# Side-chain changes in a nanobody against glutaredoxin

The starting design is a 126-residue nanobody modelled against glutaredoxin, a small redox protein. It sits across a target loop and the adjoining helix, using its three binding loops (CDR1, CDR2 and CDR3) and part of its framework. All structures and binding effects here come from computation, not measurement.

Target sequence: MTDVEIYVKSFCPYCVRARRLLEEKRVSFVEYPVDADPAKRQEMIQRAKGRTTVPQIFIGGHHVGGCDDLHALERAGELDALLAA

Starting design: QVQLVESGGGLVQPGGSLRLSCVASGFTFSSRYITEEGWFRQAPGKEREGLSRIDSSSRGITSYSDSVKGRFTISRDNAKNTVYLQMNSLKPEDTAVYYCARLELDVLTWEVSYYWGQGTQVTVSS

A model of the two together, with the target as the first chain:
Amino acid sequence: MTDVEIYVKSFCPYCVRARRLLEEKRVSFVEYPVDADPAKRQEMIQRAKGRTTVPQIFIGGHHVGGCDDLHALERAGELDALLAA
Amino acid sequence: QVQLVESGGGLVQPGGSLRLSCVASGFTFSSRYITEEGWFRQAPGKEREGLSRIDSSSRGITSYSDSVKGRFTISRDNAKNTVYLQMNSLKPEDTAVYYCARLELDVLTWEVSYYWGQGTQVTVSS
């Protein structure tokens, strides 16, 4: 199983959209909510090299980016290979 | 038109428990929408604080703010279109108006709608 991690906030439409795509791929993923957890938010920012927005997605430890980045990989036909690695 | 109605608030002693309910009505049941439900609260003179959420995924993934983690539990009964907040070990600082909220994401258009209830008062006092 490739480790998939997503940093999220509650009531965040981009987070919901990103989760939906991952669920459609039938992959297991771990969610890290950041909206009331300053330590987790700081962890996200450090791993995302200064990006402060949600979602932030990591596949096998590799920073994929946000919702748009995840969907760009899907449109390019590259997401399945990343999830299978 | 989606409407949310909270119930179950009231006066309780410190250390006590309450169970809030939020009944949703007026929506079209459909896989067209991805939803998220949650509970917020607002004490006088303070900002509205998010407490807990539950999503529409098959796993029903939940999360909690640090202020309520371990004491409050969100759950959902899809057959009744009802979301619950079980509140245990209540403290005077939990005194607030409690609101349920619902996010609907249309998977065809990606349009977002937010719905809020009118709120229910919870008072924790000796």

Numbering runs sequentially along each chain, not by an antibody scheme.

The binder's E36, F40, A101, L103 and Y114 gather around F11 in the target loop. CDR1 and CDR3 cover the target's helical residues P13, V16, R17 and R20. The binder's E36 and D55 form salt bridges with target R19, and its R53 forms one with target E31.

## Step 1: R102F

How does R102F stack up against the starting design on predicted binding?

Result: Behind it. The binder's R102, in CDR3, only grazes target F11. With phenylalanine there, the nanobody cannot be placed reliably, and that faint original contact does not explain the loss.

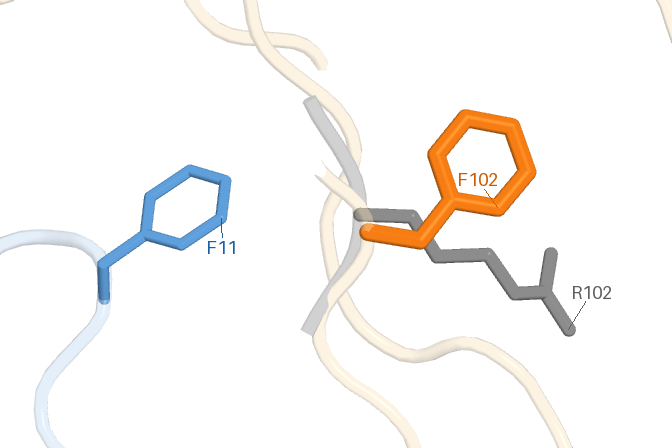
R102F beside target F11, with the old side chain in gray, the new one in orange and the target in blue. Dashes in these pictures mark polar contacts in a single prediction; the text follows the consensus of the predictions, so the two can differ.

## Step 2: E36W

What is the predicted verdict on E36W: tighter, looser or the same?

Result: Looser. In CDR1, E36 rests against target F11, hydrogen-bonds to its backbone and pairs with target R19. The variant has no dependable pose. Tryptophan removes the charge and adds bulk, and either could be the trouble.

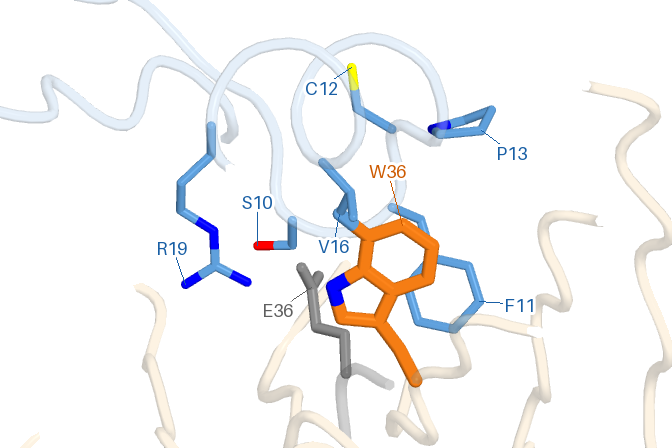
E36W with target S10, F11, C12, P13, V16 and R19.

## Step 3: I34Y/R53S

Is I34Y/R53S a predicted upgrade?

Result: Yes, an upgrade. In CDR1, I34 touches target V16 and R20, while Y34 keeps only V16. In CDR2, R53 lies against target S10 and pairs with E31, but sits near the target's similarly charged R19. The smaller S53 hydrogen-bonds to S10 and touches F11.

The pose also shifts. Binder Y114 reaches target P13 as L103 leaves it, E36 loses its salt bridge, and D55 no longer sits near the target's acidic E23. Reduced charge repulsion may help, though neither change can be credited alone. Both carry forward in the running best.

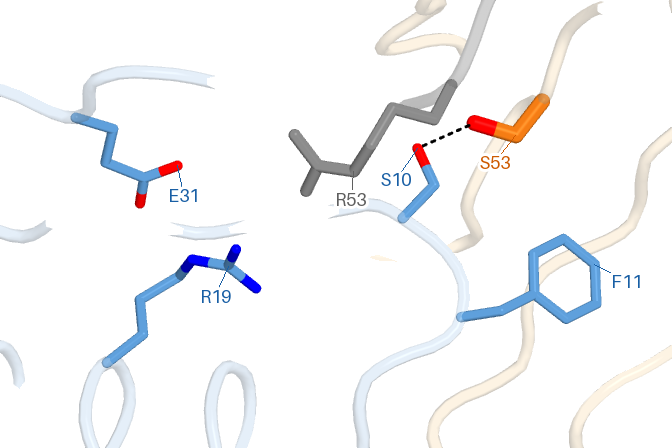
R53S with target S10, F11, R19 and E31.

## Step 4: L103V

Which bin does the prediction put L103V in: stronger binder, weaker binder or no change?

Result: Much weaker binder. L103, in CDR3, leans on target F11, and the valine variant finds no convincing placement. Valine is also hydrophobic, but it is shorter and branches nearer the backbone, so it may fail to reach the ring.

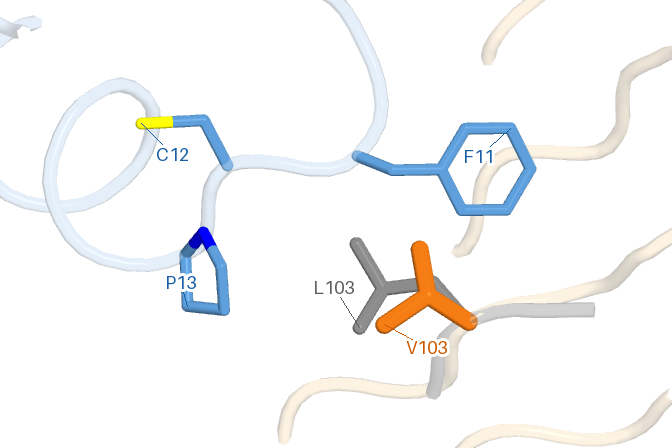
L103V next to target F11, C12 and P13.

## Step 5: A101E/R102L

Is A101E/R102L predicted to bind more tightly than the running best?

Result: No, predicted binding is far weaker. The binder's A101 sits against target F11, which R102 just brushes. No trustworthy pose emerges for the pair. A larger, charged glutamate beside a nonpolar ring is a plausible cause, but its effect cannot be separated from that of R102L.

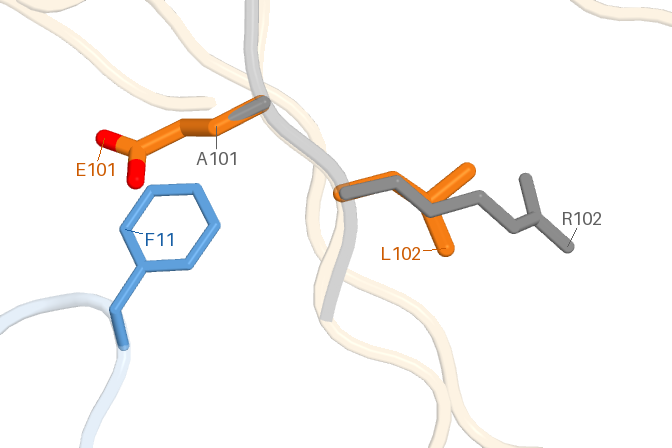
A101E/R102L beside target F11.

## Step 6: L105W

Where does L105W stand against the running best on computed binding?

Result: Far behind it. L105, in CDR3, makes a hydrophobic contact with V16 on the target helix. The variant's placement is uncertain, so its contacts are unknown. Tryptophan's broad, rigid rings may need more room than this spot offers.

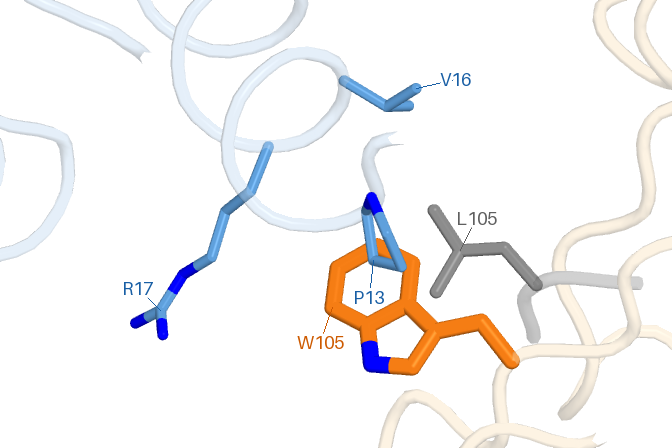
L105W with target P13, V16 and R17.

## Step 7: Y34E/R102S

Is modelled binding tighter, looser or the same with Y34E/R102S?

Result: Much looser. Beforehand, binder Y34 covers target V16 and R102 skims target F11. Afterward, there is no reliable arrangement to inspect. Glutamate would be a poor partner for valine, though losing the arginine could also contribute.

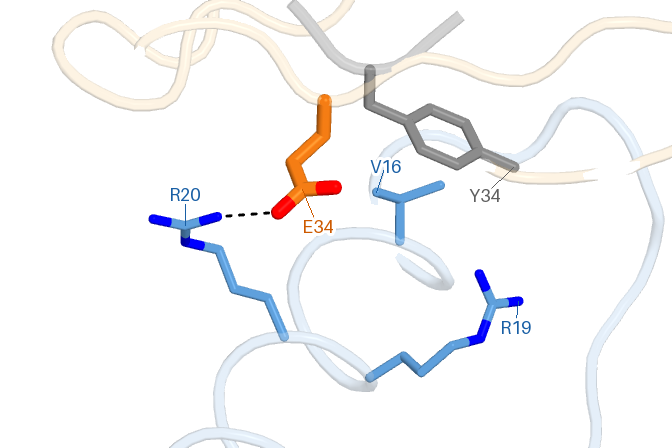
Y34E near target V16, R19 and R20.

## Step 8: L103W

Does L103W come out as an upgrade in the predictions?

Result: No, a large downgrade. Replacing the leucine that meets target F11 again leaves the binder without a credible pose. Since both smaller valine and larger tryptophan fare badly, this position seems to need a particular shape as well as hydrophobicity.

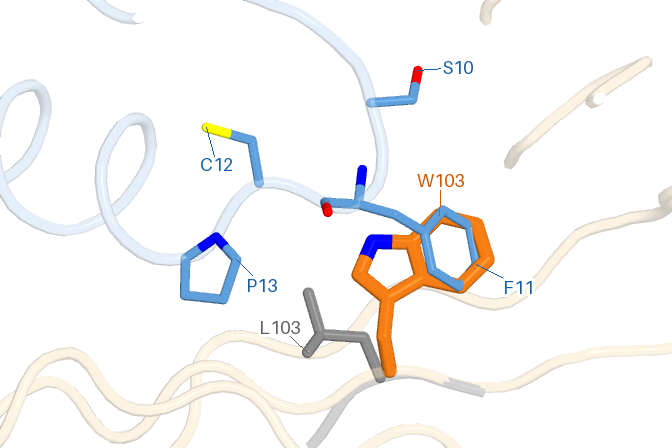
L103W laid onto the earlier design's pose, with target S10, F11, C12 and P13.

## Step 9: W110D

Does W110D sort as a stronger predicted binder, a weaker one or no change?

Result: Weaker binder. W110, in CDR3, lies across target R17 and R20, whereas D110 makes only a backbone hydrogen bond to R17. An acid looks like a natural partner for arginine, but arginine also offers a long chain and a flat end for a ring to rest on. Losing that packing probably outweighs the new bond.

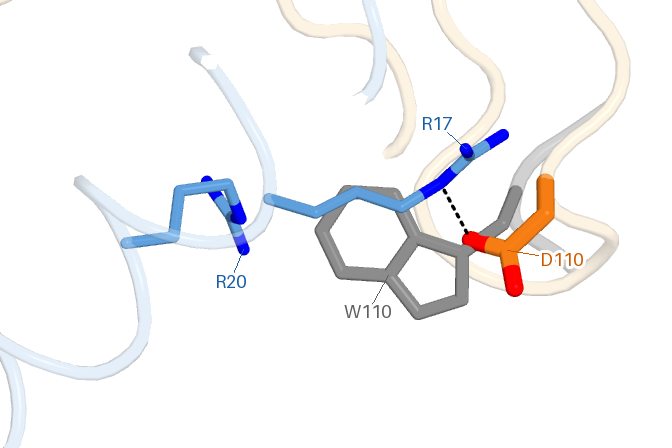
W110D beside target R17 and R20.

## Step 10: Y34L

Should we expect Y34L to bind more tightly than the running best?

Result: No, computed binding is weaker. Leucine keeps the contact with target V16 and adds target R20. Elsewhere, target P13 trades binder Y114 for L103. These exchanges give no clear cause, but they show that touching an extra residue need not improve a design.

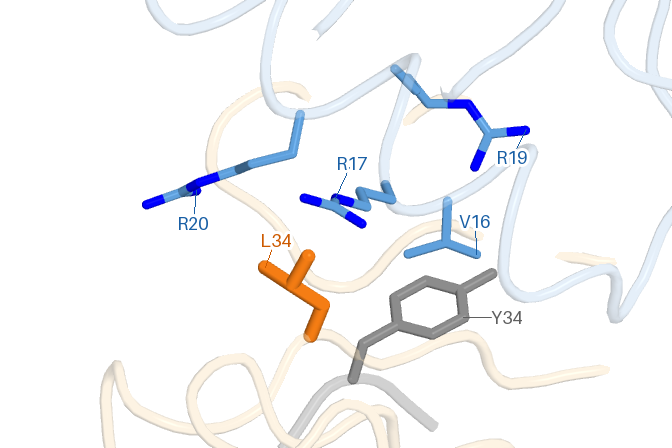
Y34L with target V16, R17, R19 and R20.

## Step 11: R102W

How does R102W compare with the running best on predicted binding?

Result: Behind it. Like arginine, tryptophan hardly reaches target F11, and binder Y114 loses its contact with target P13. With both aromatic replacements faring worse, position 102 may act indirectly, perhaps through the shape of CDR3.

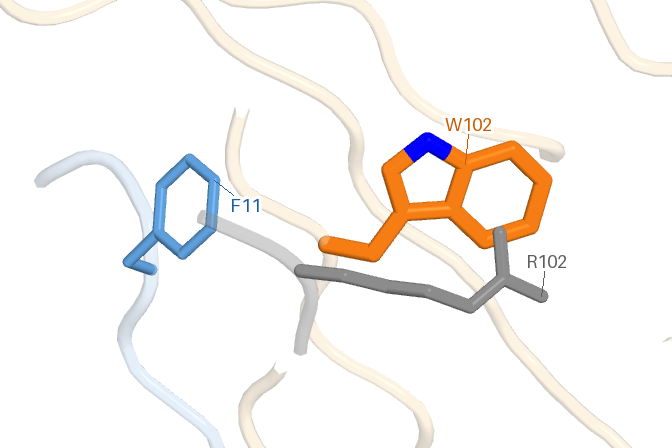
R102W near target F11.

## Step 12: Y34F

What is the computed verdict on Y34F: tighter, looser or the same?

Result: Looser. Phenylalanine still meets target V16, but binder Y114 comes away from target P13, as it does with Y34L. Both replacements lack tyrosine's hydroxyl, which suggests that the group helps seat the binder, although it shows no hydrogen bond to the target in the running best.

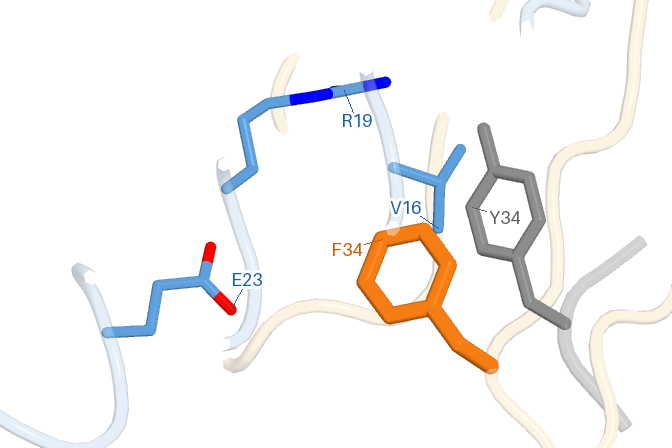
Y34F with target V16, R19 and E23.

## Step 13: V107E

Is V107E an upgrade in modelled binding?

Result: Yes, an upgrade. V107, in CDR3, rests against target R20. Glutamate preserves that contact and adds a salt bridge to the same arginine, while binder L103 regains target P13. The likely benefit is a matching charge at no cost in packing. V107E joins I34Y/R53S in the running best.

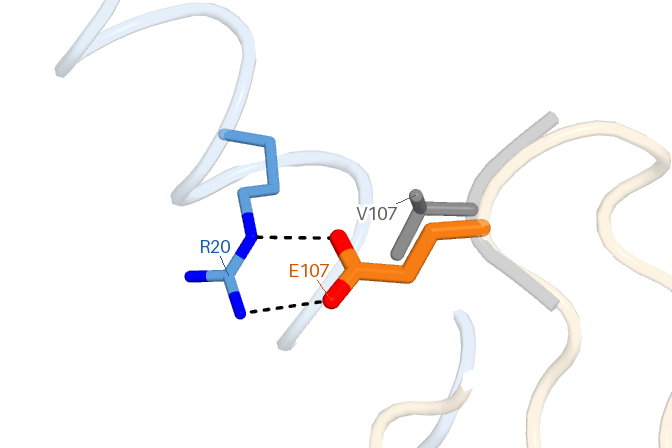
V107E beside target R20.

## Step 14: W110D

With E107 in place, is W110D predicted to give a stronger binder, a weaker binder or no change?

Result: Much weaker binder. Where tryptophan spans target R17 and R20, aspartate engages only R17, through packing, a backbone hydrogen bond and a salt bridge. Binder S53 loses target F11, both L103 and L105 lose target P13, and D66 ends up near the target's like-charged D37.

New hydrogen bonds, from binder Y34 to target R19 and from Y114 to the F11 backbone, do not rescue the variant. Lost packing again seems to outweigh polar gains.

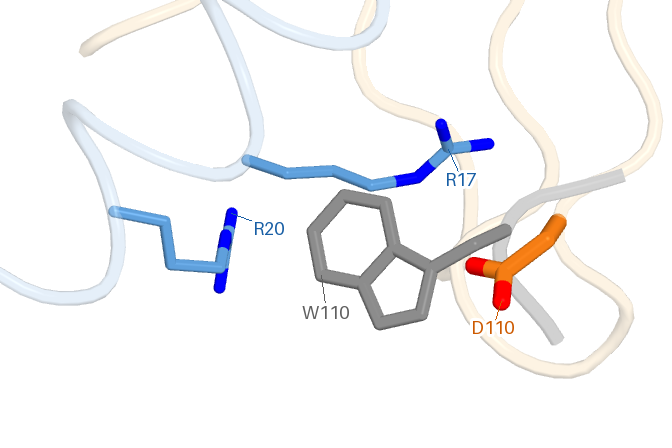
W110D with target R17 and R20.

## Step 15: S53Y

Does S53Y bind more tightly than the running best in the predictions?

Result: No, predicted binding is far weaker. Serine hydrogen-bonds to target S10 and touches target F11. Tyrosine presses against both but loses the bond. Its hydroxyl sits much farther from the backbone, so it probably cannot stand in for serine's, and its ring may crowd the loop.

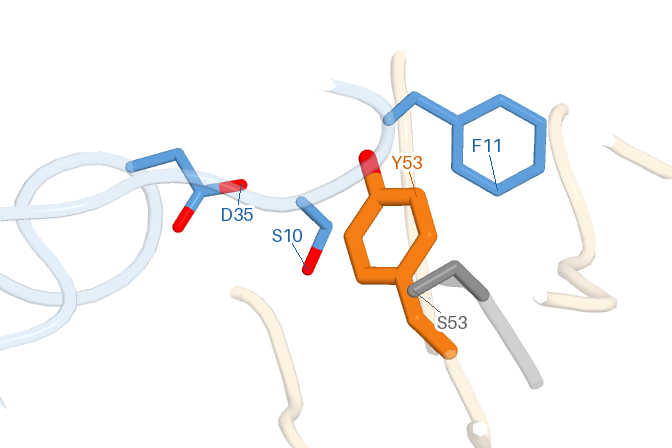
S53Y with target S10, F11 and D35.

## Step 16: V112F

How does V112F stack up against the running best on expected binding?

Result: Ahead of it. V112, in CDR3, touches target P13. Phenylalanine keeps that contact and extends to target Y14, while binder Y114 gains a hydrogen bond to the target's F11 backbone. Aromatic rings pack well against proline and tyrosine, which plausibly explains the gain. V112F is kept.

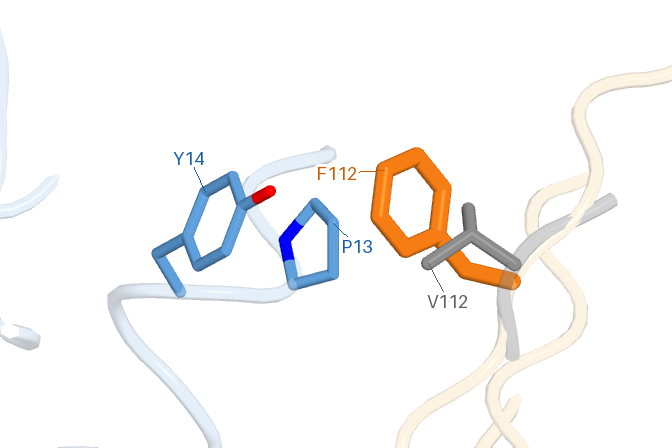
V112F beside target P13 and Y14.

## The final design: I34Y/R53S/V107E/V112F

The best design of the series combines these four changes. Its modelled interface is a confident one, and its predicted binding is far better than that of the start.

Final design: QVQLVESGGGLVQPGGSLRLSCVASGFTFSSRYYTEEGWFRQAPGKEREGLSSIDSSSRGITSYSDSVKGRFTISRDNAKNTVYLQMNSLKPEDTAVYYCARLELDELTWEFSYYWGQGTQVTVSS

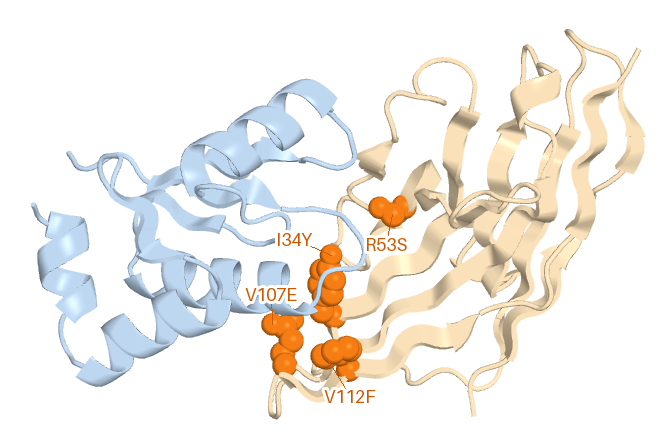
The whole final complex, with the target in pale blue, the binder in pale orange and the I34Y/R53S/V107E/V112F side chains as orange spheres.

## What this target wants from a binder

The predictions favor a close fit around target F11. The binder's F40, A101, L103 and Y114 supply nonpolar surface, while E36 and Y114 hydrogen-bond to the target backbone there. Next door, target S10 takes hydrogen bonds from the binder's small, polar S53 and S63.

Along the target helix, they favor tyrosine at binder position 34 against V16, leucine at 105 against P13 and V16, and phenylalanine at 112 against P13 and Y14. The target's arginines suit a mix of packing and charge, with binder W110 across R17 and R20 and E107 paired with R20.

On the binder, the predictions argue against resizing L103, putting large rings at 36, 53 or 105, and swapping R102 for an aromatic residue. Glutamate at 34 or 101 is also suspect, though each appears only alongside another change. An added charge is favored where it preserves packing, as at 107, and is best avoided where it replaces a broad contact, as at 110.